Interface edits in a minibinder against a DNA breaking-rejoining enzyme

The binder covers a mostly helical surface of a DNA breaking-rejoining enzyme from Pseudomonadota, where aromatic and aliphatic side chains lie among charged residues and beside a loop. All structures, and all gains or losses in binding, are computed rather than measured.

Target sequence: MCQDLDDEPRWLIGLISDSGMRLAEAAGLTKDDVVLNDKFPHINLRPHPWRQLKTQSSARIVPLVGVSLWAAQRAVAVSTNAFLFPKYCDEQECKANSASAALNKWMSPRVPKGCVVHSFRHSLRDRLRAIECPRDIVDRLGGWTVDGIGEAYGNGYPIHVLHKWMEAIA

Starting binder sequence: MSDDDDLDDLKDKEIKKFYKRLKSLAKRIRAARAKSKGISPRVQAQLLEFAIIKRMLPTVMSPKEYRKYAKRFKLR

Backbone model:
Amino acid sequence: MCQDLDDEPRWLIGLISDSGMRLAEAAGLTKDDVVLNDKFPHINLRPHPWRQLKTQSSARIVPLVGVSLWAAQRAVAVSTNAFLFPKYCDEQECKANSASAALNKWMSPRVPKGCVVHSFRHSLRDRLRAIECPRDIVDRLGGWTVDGIGEAYGNGYPIHVLHKWMEAIA
Amino acid sequence: MSDDDDLDDLKDKEIKKFYKRLKSLAKRIRAARAKSKGISPRVQAQLLEFAIIKRMLPTVMSPKEYRKYAKRFKLR
């Protein structure tokens, strides 16, 4: 039985790889943020005392599809406390810099030169654009600032619409 | 030979390297799943690596390269 240090950050990477969440967003999650027993599994991304969000538009519903769903399920199953990733987060702080270093070290030999964890957000945006996903939905999925009128997300998008677009690129 | 040609050759070799890695992983995963009811830690690691490469390859492709390879290689 061998737990390779190279596998230690794998659930966090798996979660980010499909969802395109910012690293600090994912690292600071609790199990209560994750909704798995639902027709449309998702994360309720919200600010916490140990991890605030970068902008108002960062708070969002993150659909869980593909590898990110699998990674979320595994992370919930193996976590020993309320935090989804106990190694990187507790009630006092989210250790986003430590997580970033660990994830990029793990990825370096496994990805093309120049790819870093943040590249997954770029990938998400490009893949959605490649299937002509409407810009406002792209921005909502990634938590980017919606151009123009804030009414574009007054009540938000129904989760099944967000899931449809994410499933299309999974 | 120009510096631009050298960079293009290196970029193409990098893309081809990871495309070959992607194909190799797919073959190993298929073979392992045919032998086993469950997913071992080794297969889990291979599935994750496969997914990561599949998400990262488009980020190092030009728009022309992406159009050329995306449908053929299921990089979406």
């Amino acid at each position: 039985m061998c737990q390779d240090l190279d596998d230690e950050p794998r659930w966090l990477i798996g979660l980010i790889s499909d969802s395109g969440m910012r690293l600090a967003e994912a690292a600071g999650l609790t199990k209560d943020d994750v909704v798995l027993n639902d027709k449309f599994p998702h994360i309720n991304l919200r600010p916490h005392p140990w991890r605030q969000l970068k902008t108002q538009s960062s708070a969002r519903i993150v659909p869980l599809v593909g590898v990110s769903l699998w990674a979320a399920q595994r992370a919930v199953a193996v976590s020993t406390n309320a935090f989804l990733f106990p190694k990187y987060c507790d009630e006092q702080e989210c250790k986003a810099n430590s997580a970033s270093a660990a994830l990029n070290k793990w990825m370096s030999p496994r990805v093309p030169k120049g790819c870093v964890v943040h590249s997954f957000r770029h990938s998400l945006r490009d893949r959605l654009r490649a299937i002509e996903c409407p810009r406002d939905i792209v921005d909502r999925l990634g938590g980017w600032t919606v151009d123009g009128i804030g009414e574009a997300y007054g009540n938000g998008y129904p989760i099944h619409v967000l899931h449809k677009w994410m499933e299309a690129i999974a | 030979m120009s510096d631009d040609d050298d960079l293009d050759d290196l970029k193409d070799k990098e893309i081809k390297k990871f495309y070959k890695r992607l194909k190799s992983l797919a073959k190993r995963i298929r073979a392992a799943r045919a032998k086993s009811k469950g997913i071992s830690p080794r297969v889990q690691a291979q599935l994750l690596e496969f997914a990561i490469i599949k998400r990262m390859l488009p980020t190092v492709m030009s728009p022309k390269e992406y159009r050329k390879y995306a449908k053929r290689f299921k990089l979406r």

The 76-residue binder meets this surface mainly through helix 3, with support from helices 2 and 4. Edited residues belong to the binder and their contact partners to the target. Each variant is made from, and compared with, the reference, meaning the best design so far.

Variant 1. Leu48Phe and Ala51His alter helix 3, where leucine touches target Arg10 and Trp106 and alanine touches Val67. Predicted affinity is higher, and this variant becomes the reference. Phe48 keeps leucine's partners and adds Ile13, Gly14, Val67 and Trp70, while His51 hydrogen-bonds to Ser17. The larger ring probably fills this hydrophobic patch better, although either edit could supply the gain.

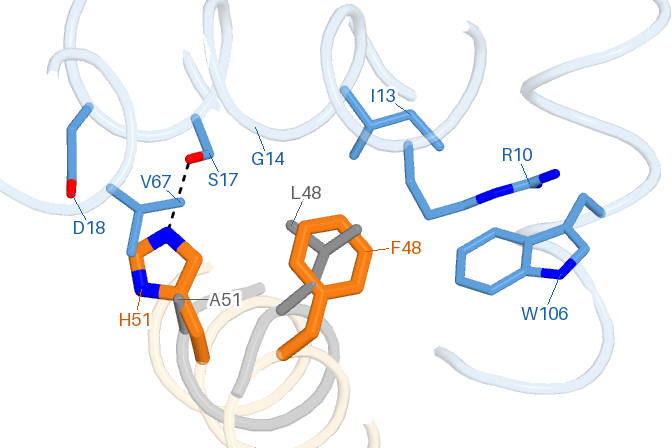
Leu48Phe and Ala51His near target Arg10, Ile13, Ser17 and Trp106, with old side chains gray, new ones orange and target residues blue. Dashes in these pictures mark polar contacts in a single prediction; the text goes by what most predictions agree on, which may be fewer bonds.

Variant 2. The edits are Glu14Lys, Arg55Gln and Leu57Lys. Glu14, in helix 2, touches target Lys113, and Leu57 grazes Pro112. Arg55 forms a salt bridge with Asp18, hydrogen-bonds to Ser123 and the Ile169 backbone, and rests against Phe120 and Arg127. The model finds binding much less likely. Gln55 keeps only a neutral hydrogen bond to Asp18 and loses Ile169, Lys14 shifts to the Ser108 backbone, and Lys57 has no lasting partner. The lost charge pair is a plausible cause.

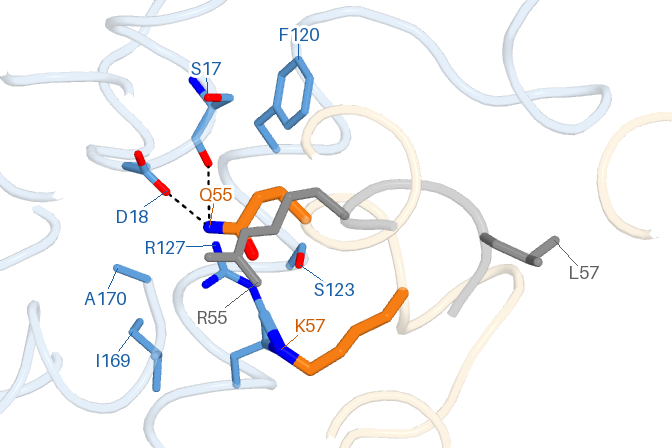
Arg55Gln and Leu57Lys, with target Asp18, Phe120, Ser123 and Ile169.

Variant 3. Arg55Tyr, Leu57Val and Thr59Ile replace the salt-bridging arginine, the leucine near target Pro112 and a threonine touching Ser123. Predicted affinity is lower. Tyr55 retains Phe120 and Arg127 but loses Asp18 and Ile169. Val57 contacts Pro112 and Ile59 adds Ser119, but this packing apparently cannot replace arginine's polar bonds.

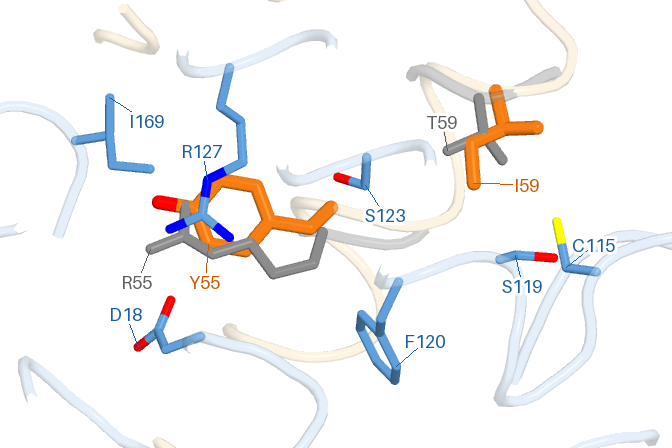
Arg55Tyr and Thr59Ile, with target Asp18, Ser119, Phe120 and Arg127.

Variant 4. Arg42Glu, Phe48Val and Arg55Trp change a residue brushing target Cys2, the ring on the hydrophobic patch and the partner of Asp18. Predicted affinity falls sharply. Glu42 has no stable contact, Val48 reaches only Trp70, and Trp55 loses Asp18, Phe120 and Ile169. Two anchoring sites seem to weaken together.

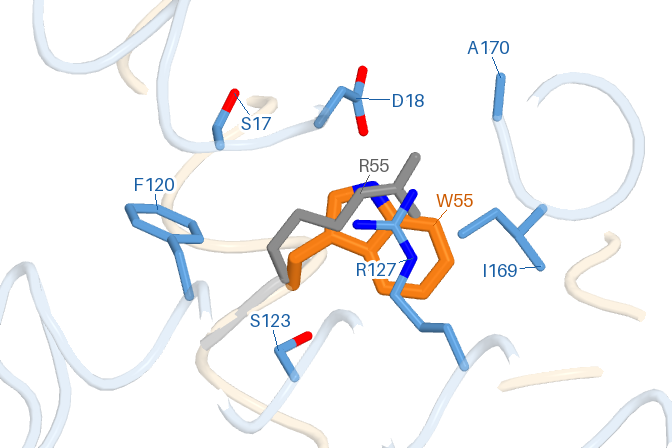
Arg55Trp, with target Asp18, Phe120, Ser123 and Arg127.

Variant 5. This variant combines Arg42Phe, Ile53Pro and Met56Gln. Arg42 and Ile53 only skim target Cys2 and Arg110, whereas Met56 sits among Val111, Cys115, Ser119 and Phe120. By the model, it is far less likely to bind, and no reliable complex emerges. Proline may disrupt helix 3, and glutamine's amide may suit the largely nonpolar pocket poorly.

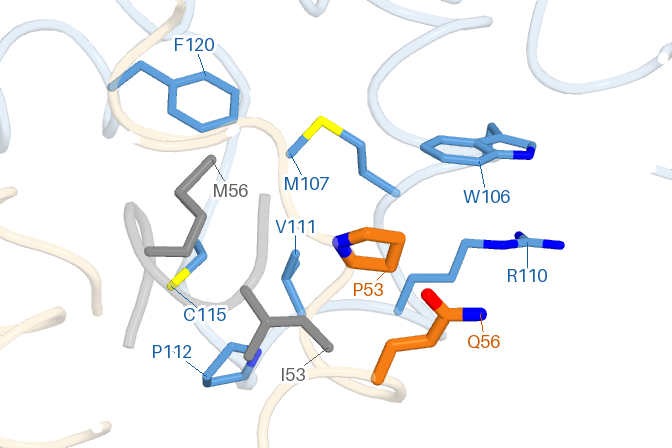
Met56Gln and Ile53Pro overlaid on the reference pose, with target Arg110, Val111, Cys115 and Phe120.

Variant 6. Of the residues changed by Gln44Arg, Phe50His and Arg67Lys, only Gln44 has a steady target contact, with Trp70. Predicted affinity rises, making this the new reference. Arg44 lies against target Asp6, while His50 and Lys67 stay clear of the interface. A positive charge beside the target's acidic N-terminal loop may help, though that edit is not tested alone.

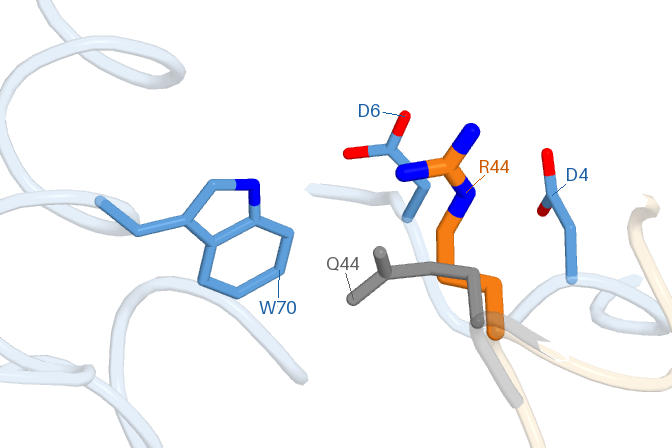
Gln44Arg, with target Asp4, Asp6 and Trp70.

Variant 7. The edits are Pro41Arg, Phe48Tyr and Ile52Asn. Pro41 has no regular partner, Phe48 covers the hydrophobic patch, now including target Leu5, and Ile52 contacts Trp106, Val111 and Phe120. Binding is much less likely by the model, which cannot place the binder with confidence. Burying a hydroxyl and an amide against nonpolar side chains is probably costly.

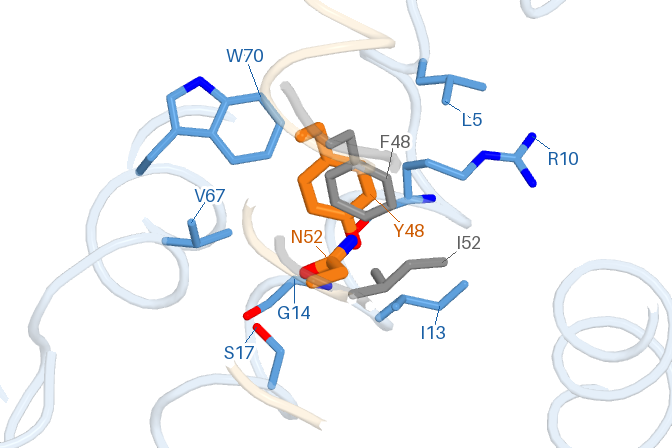
Phe48Tyr and Ile52Asn overlaid on the reference pose, with target Leu5, Ile13, Val67 and Trp70.

Variant 8. Asp6Val, Pro58Ala and Phe73Leu affect helices 1, 3 and 4. Of the old residues, only Pro58 reaches the target, lightly touching Ser123. Predicted affinity is higher, and all three edits pass into the reference. Ala58 contacts Arg127, while Val6 and Leu73 make no steady contact. Binder Thr59 gains His122 and a hydrogen bond to Asp126, and binder Met56 gains Pro112. Removing proline may let the end of helix 3 settle closer, but the other edits could contribute.

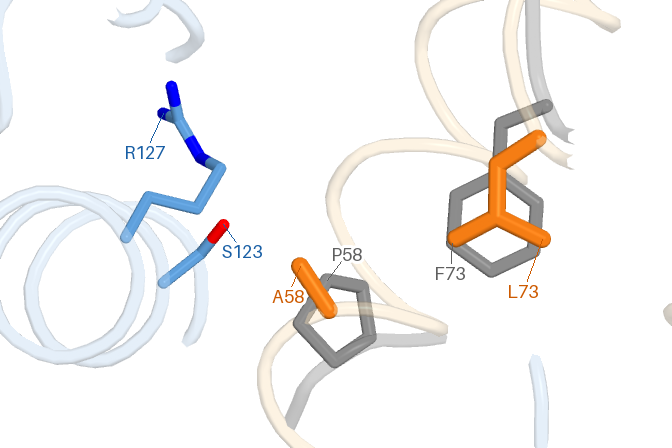
Pro58Ala and Phe73Leu, with target Ser123 and Arg127.

Variant 9. Glu14Ile, Phe48Glu and Ile52His replace a glutamate hydrogen-bonded to the target's Lys113 backbone and two hydrophobic residues flanking its Trp106. Predicted affinity is far lower, with no dependable binding mode. Isoleucine's side chain cannot hydrogen-bond, and polar groups at 48 and 52 would probably shed water with little compensation.

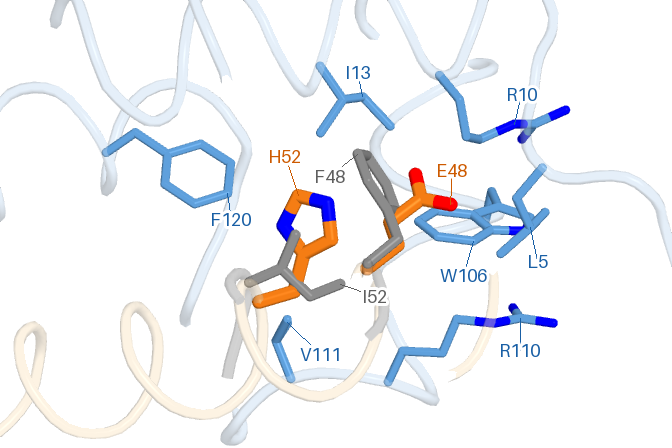
Phe48Glu and Ile52His overlaid on the reference pose, with target Ile13, Trp106, Val111 and Phe120.

Variant 10. Ala45Ile, Arg55Asn and Met56Tyr alter residues that touch target Leu5, pair with Asp18 and occupy the Val111 pocket, respectively. This variant is much less likely to bind, by the model. Ile45 adds Cys2. Asn55 hydrogen-bonds to the Ser17 backbone and Arg127 but loses Asp18, and Tyr56 loses Ser119 and Phe120. The new bonds seem not to offset the missing salt bridge and altered pocket fit.

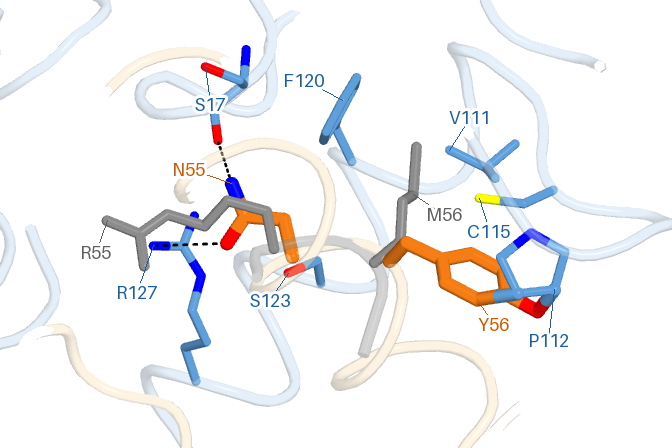
Arg55Asn and Met56Tyr, with target Ser17, Val111, Phe120 and Arg127.

Variant 11. The edits are Ile52Glu, Ile53Gln and Val60Leu. Ile52 rests against target Trp106, Val111 and Phe120, Ile53 grazes Arg110, and Val60 touches Pro112. Predicted affinity drops steeply, and the binder's placement is uncertain. A carboxylate buried at position 52 is the likeliest problem, though the edits are not separated.

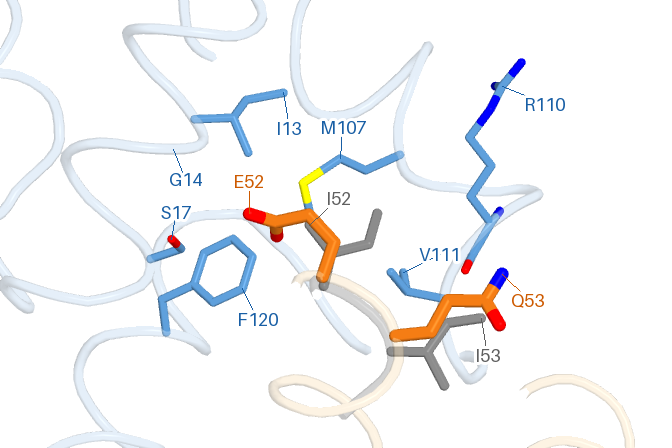
Ile52Glu and Ile53Gln overlaid on the reference pose, with target Ile13, Arg110, Val111 and Phe120.

Variant 12. Phe18Leu, Ala45Glu and Met56Phe change the helix 2 ring lying across target Arg110, Val111 and Pro112, the alanine beside Leu5 and the pocket methionine. The model makes binding far less likely. Glu45 gains salt bridges to Arg10 and Arg110, and Phe56 trades Pro112 for Met107. Leu18, however, keeps only Pro112, and binder Glu14 loses Lys113. A looser hold on this loop may outweigh the new charge pairs.

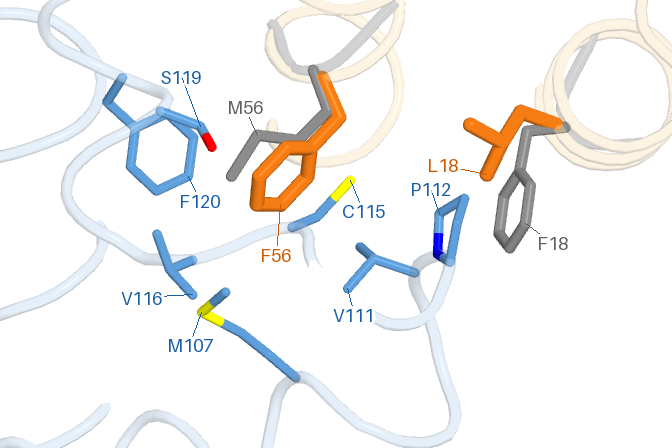
Met56Phe and Phe18Leu, with target Met107, Val111, Pro112 and Phe120.

Variant 13. Phe18Tyr and Arg42Asn modify the ring on the target's Arg110 to Pro112 stretch and the arginine touching Cys2. Predicted affinity is essentially unchanged, and the reference stays. Both positions keep their partners, and Tyr18 adds a hydrogen bond to the Val111 backbone. Keeping the ring probably preserves the fit, while the extra bond brings no evident net gain.

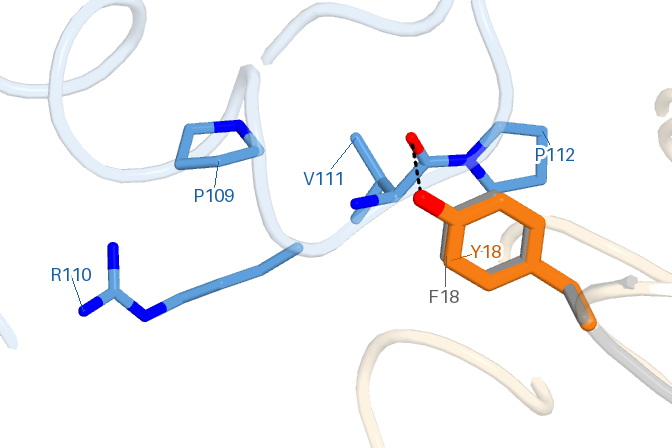
Phe18Tyr, with target Pro109, Arg110, Val111 and Pro112.

Variant 14. The edits are Glu14Asp, Phe18Leu and Arg42Lys, at residues touching target Lys113, Arg110 to Pro112, and Cys2, respectively. Predicted affinity is much lower. Lys42 retains Cys2, but Asp14 and Leu18 each contact only Pro112. Although the edits are chemically mild, the smaller helix 2 side chains appear unable to span the loop.

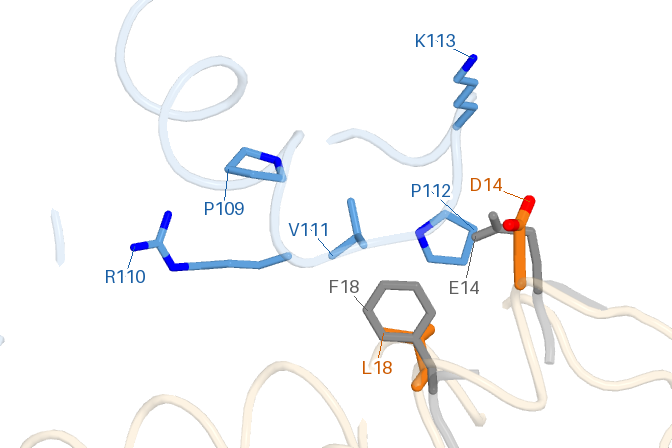
Phe18Leu and Glu14Asp, with target Arg110, Val111, Pro112 and Lys113.

Variant 15. Phe48Leu restores the starting residue at the hydrophobic patch, accompanied by Ala58Gln and Thr59His. Ala58 touches target Arg127, and Thr59 touches His122 and Ser123 and hydrogen-bonds to Asp126. By the model, binding is less likely. Leu48 reaches only Arg10 and Trp70, Gln58 keeps Arg127, and His59 loses the Asp126 bond. The result fits a preference for phenylalanine at 48, without isolating it.

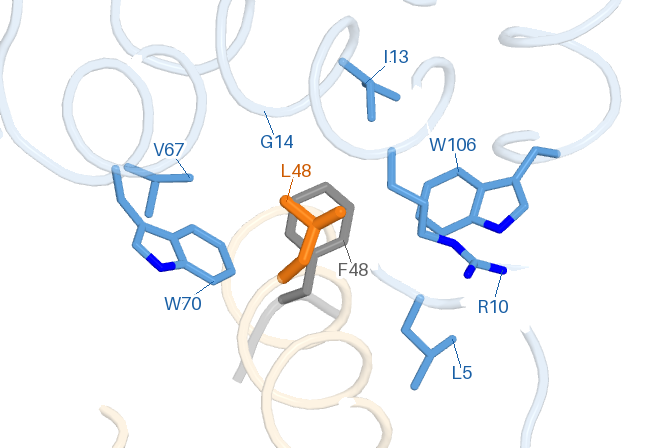
Phe48Leu, with target Arg10, Ile13, Trp70 and Trp106.

Variant 16. Phe18Leu, Ile52Phe and Arg55Phe replace the ring on the target loop, the isoleucine against Trp106 and Phe120, and the arginine paired with Asp18. Predicted affinity is far lower, and the model settles on no credible complex. Phe55 cannot form a salt bridge, Leu18 offers less surface, and Phe52 may be too bulky.

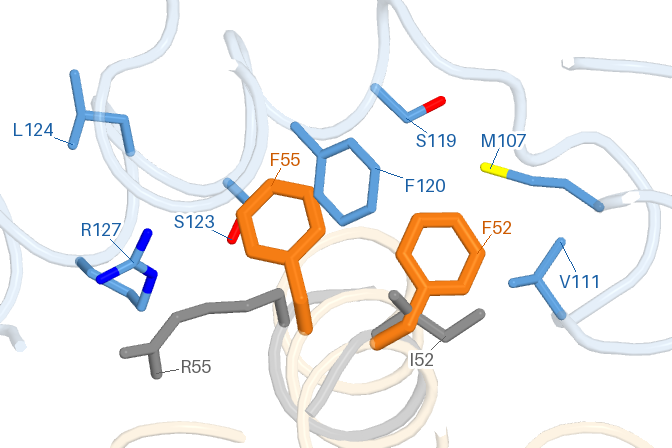
Arg55Phe and Ile52Phe overlaid on the reference pose, with target Met107, Val111, Phe120 and Arg127.

The best design is variant 8, which carries Asp6Val, Gln44Arg, Leu48Phe, Phe50His, Ala51His, Pro58Ala, Arg67Lys and Phe73Leu. Its predicted affinity is much higher than that of the starting binder. In its confidently modelled interface, binder Arg44 also forms a salt bridge with target Asp4.

Final binder sequence: MSDDDVLDDLKDKEIKKFYKRLKSLAKRIRAARAKSKGISPRVRAQLFEHHIIKRMLATVMSPKEYKKYAKRLKLR

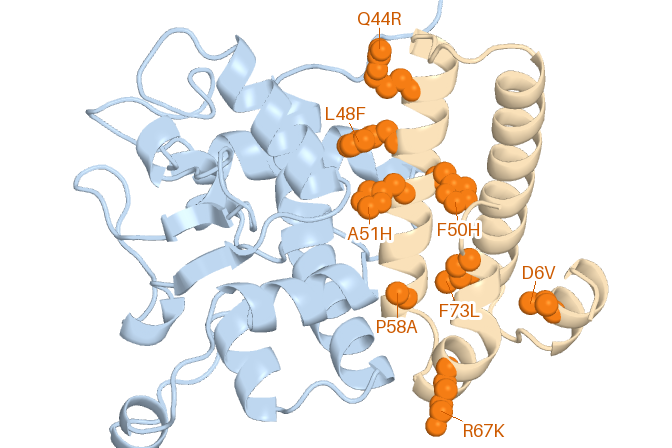
The final complex, with the target pale blue, the binder pale orange and side chains that differ from the start shown as orange spheres.

Because edits come in groups, the preferences at single positions are inferences. The predictions favor a nonpolar core on binder helix 3: Phe48 over the patch containing target Ile13, Trp70 and Trp106, Ile52 against Trp106 and Phe120, and flexible Met56 beside Val111 and Cys115. Around it, they favor Arg55 pairing with target Asp18, Arg44 near Asp4 and Asp6, His51 bonding to Ser17, and Ala58 with Thr59 near Asp126 and Arg127. On helix 2, they favor Glu14 reaching target Lys113 and phenylalanine or tyrosine at 18, lying along Arg110 to Pro112.

The predictions argue against polar or charged groups in the core, smaller side chains at binder positions 14, 18 and 48, aromatic rings at 52 and 56, proline within helix 3, and every tested replacement of Arg55.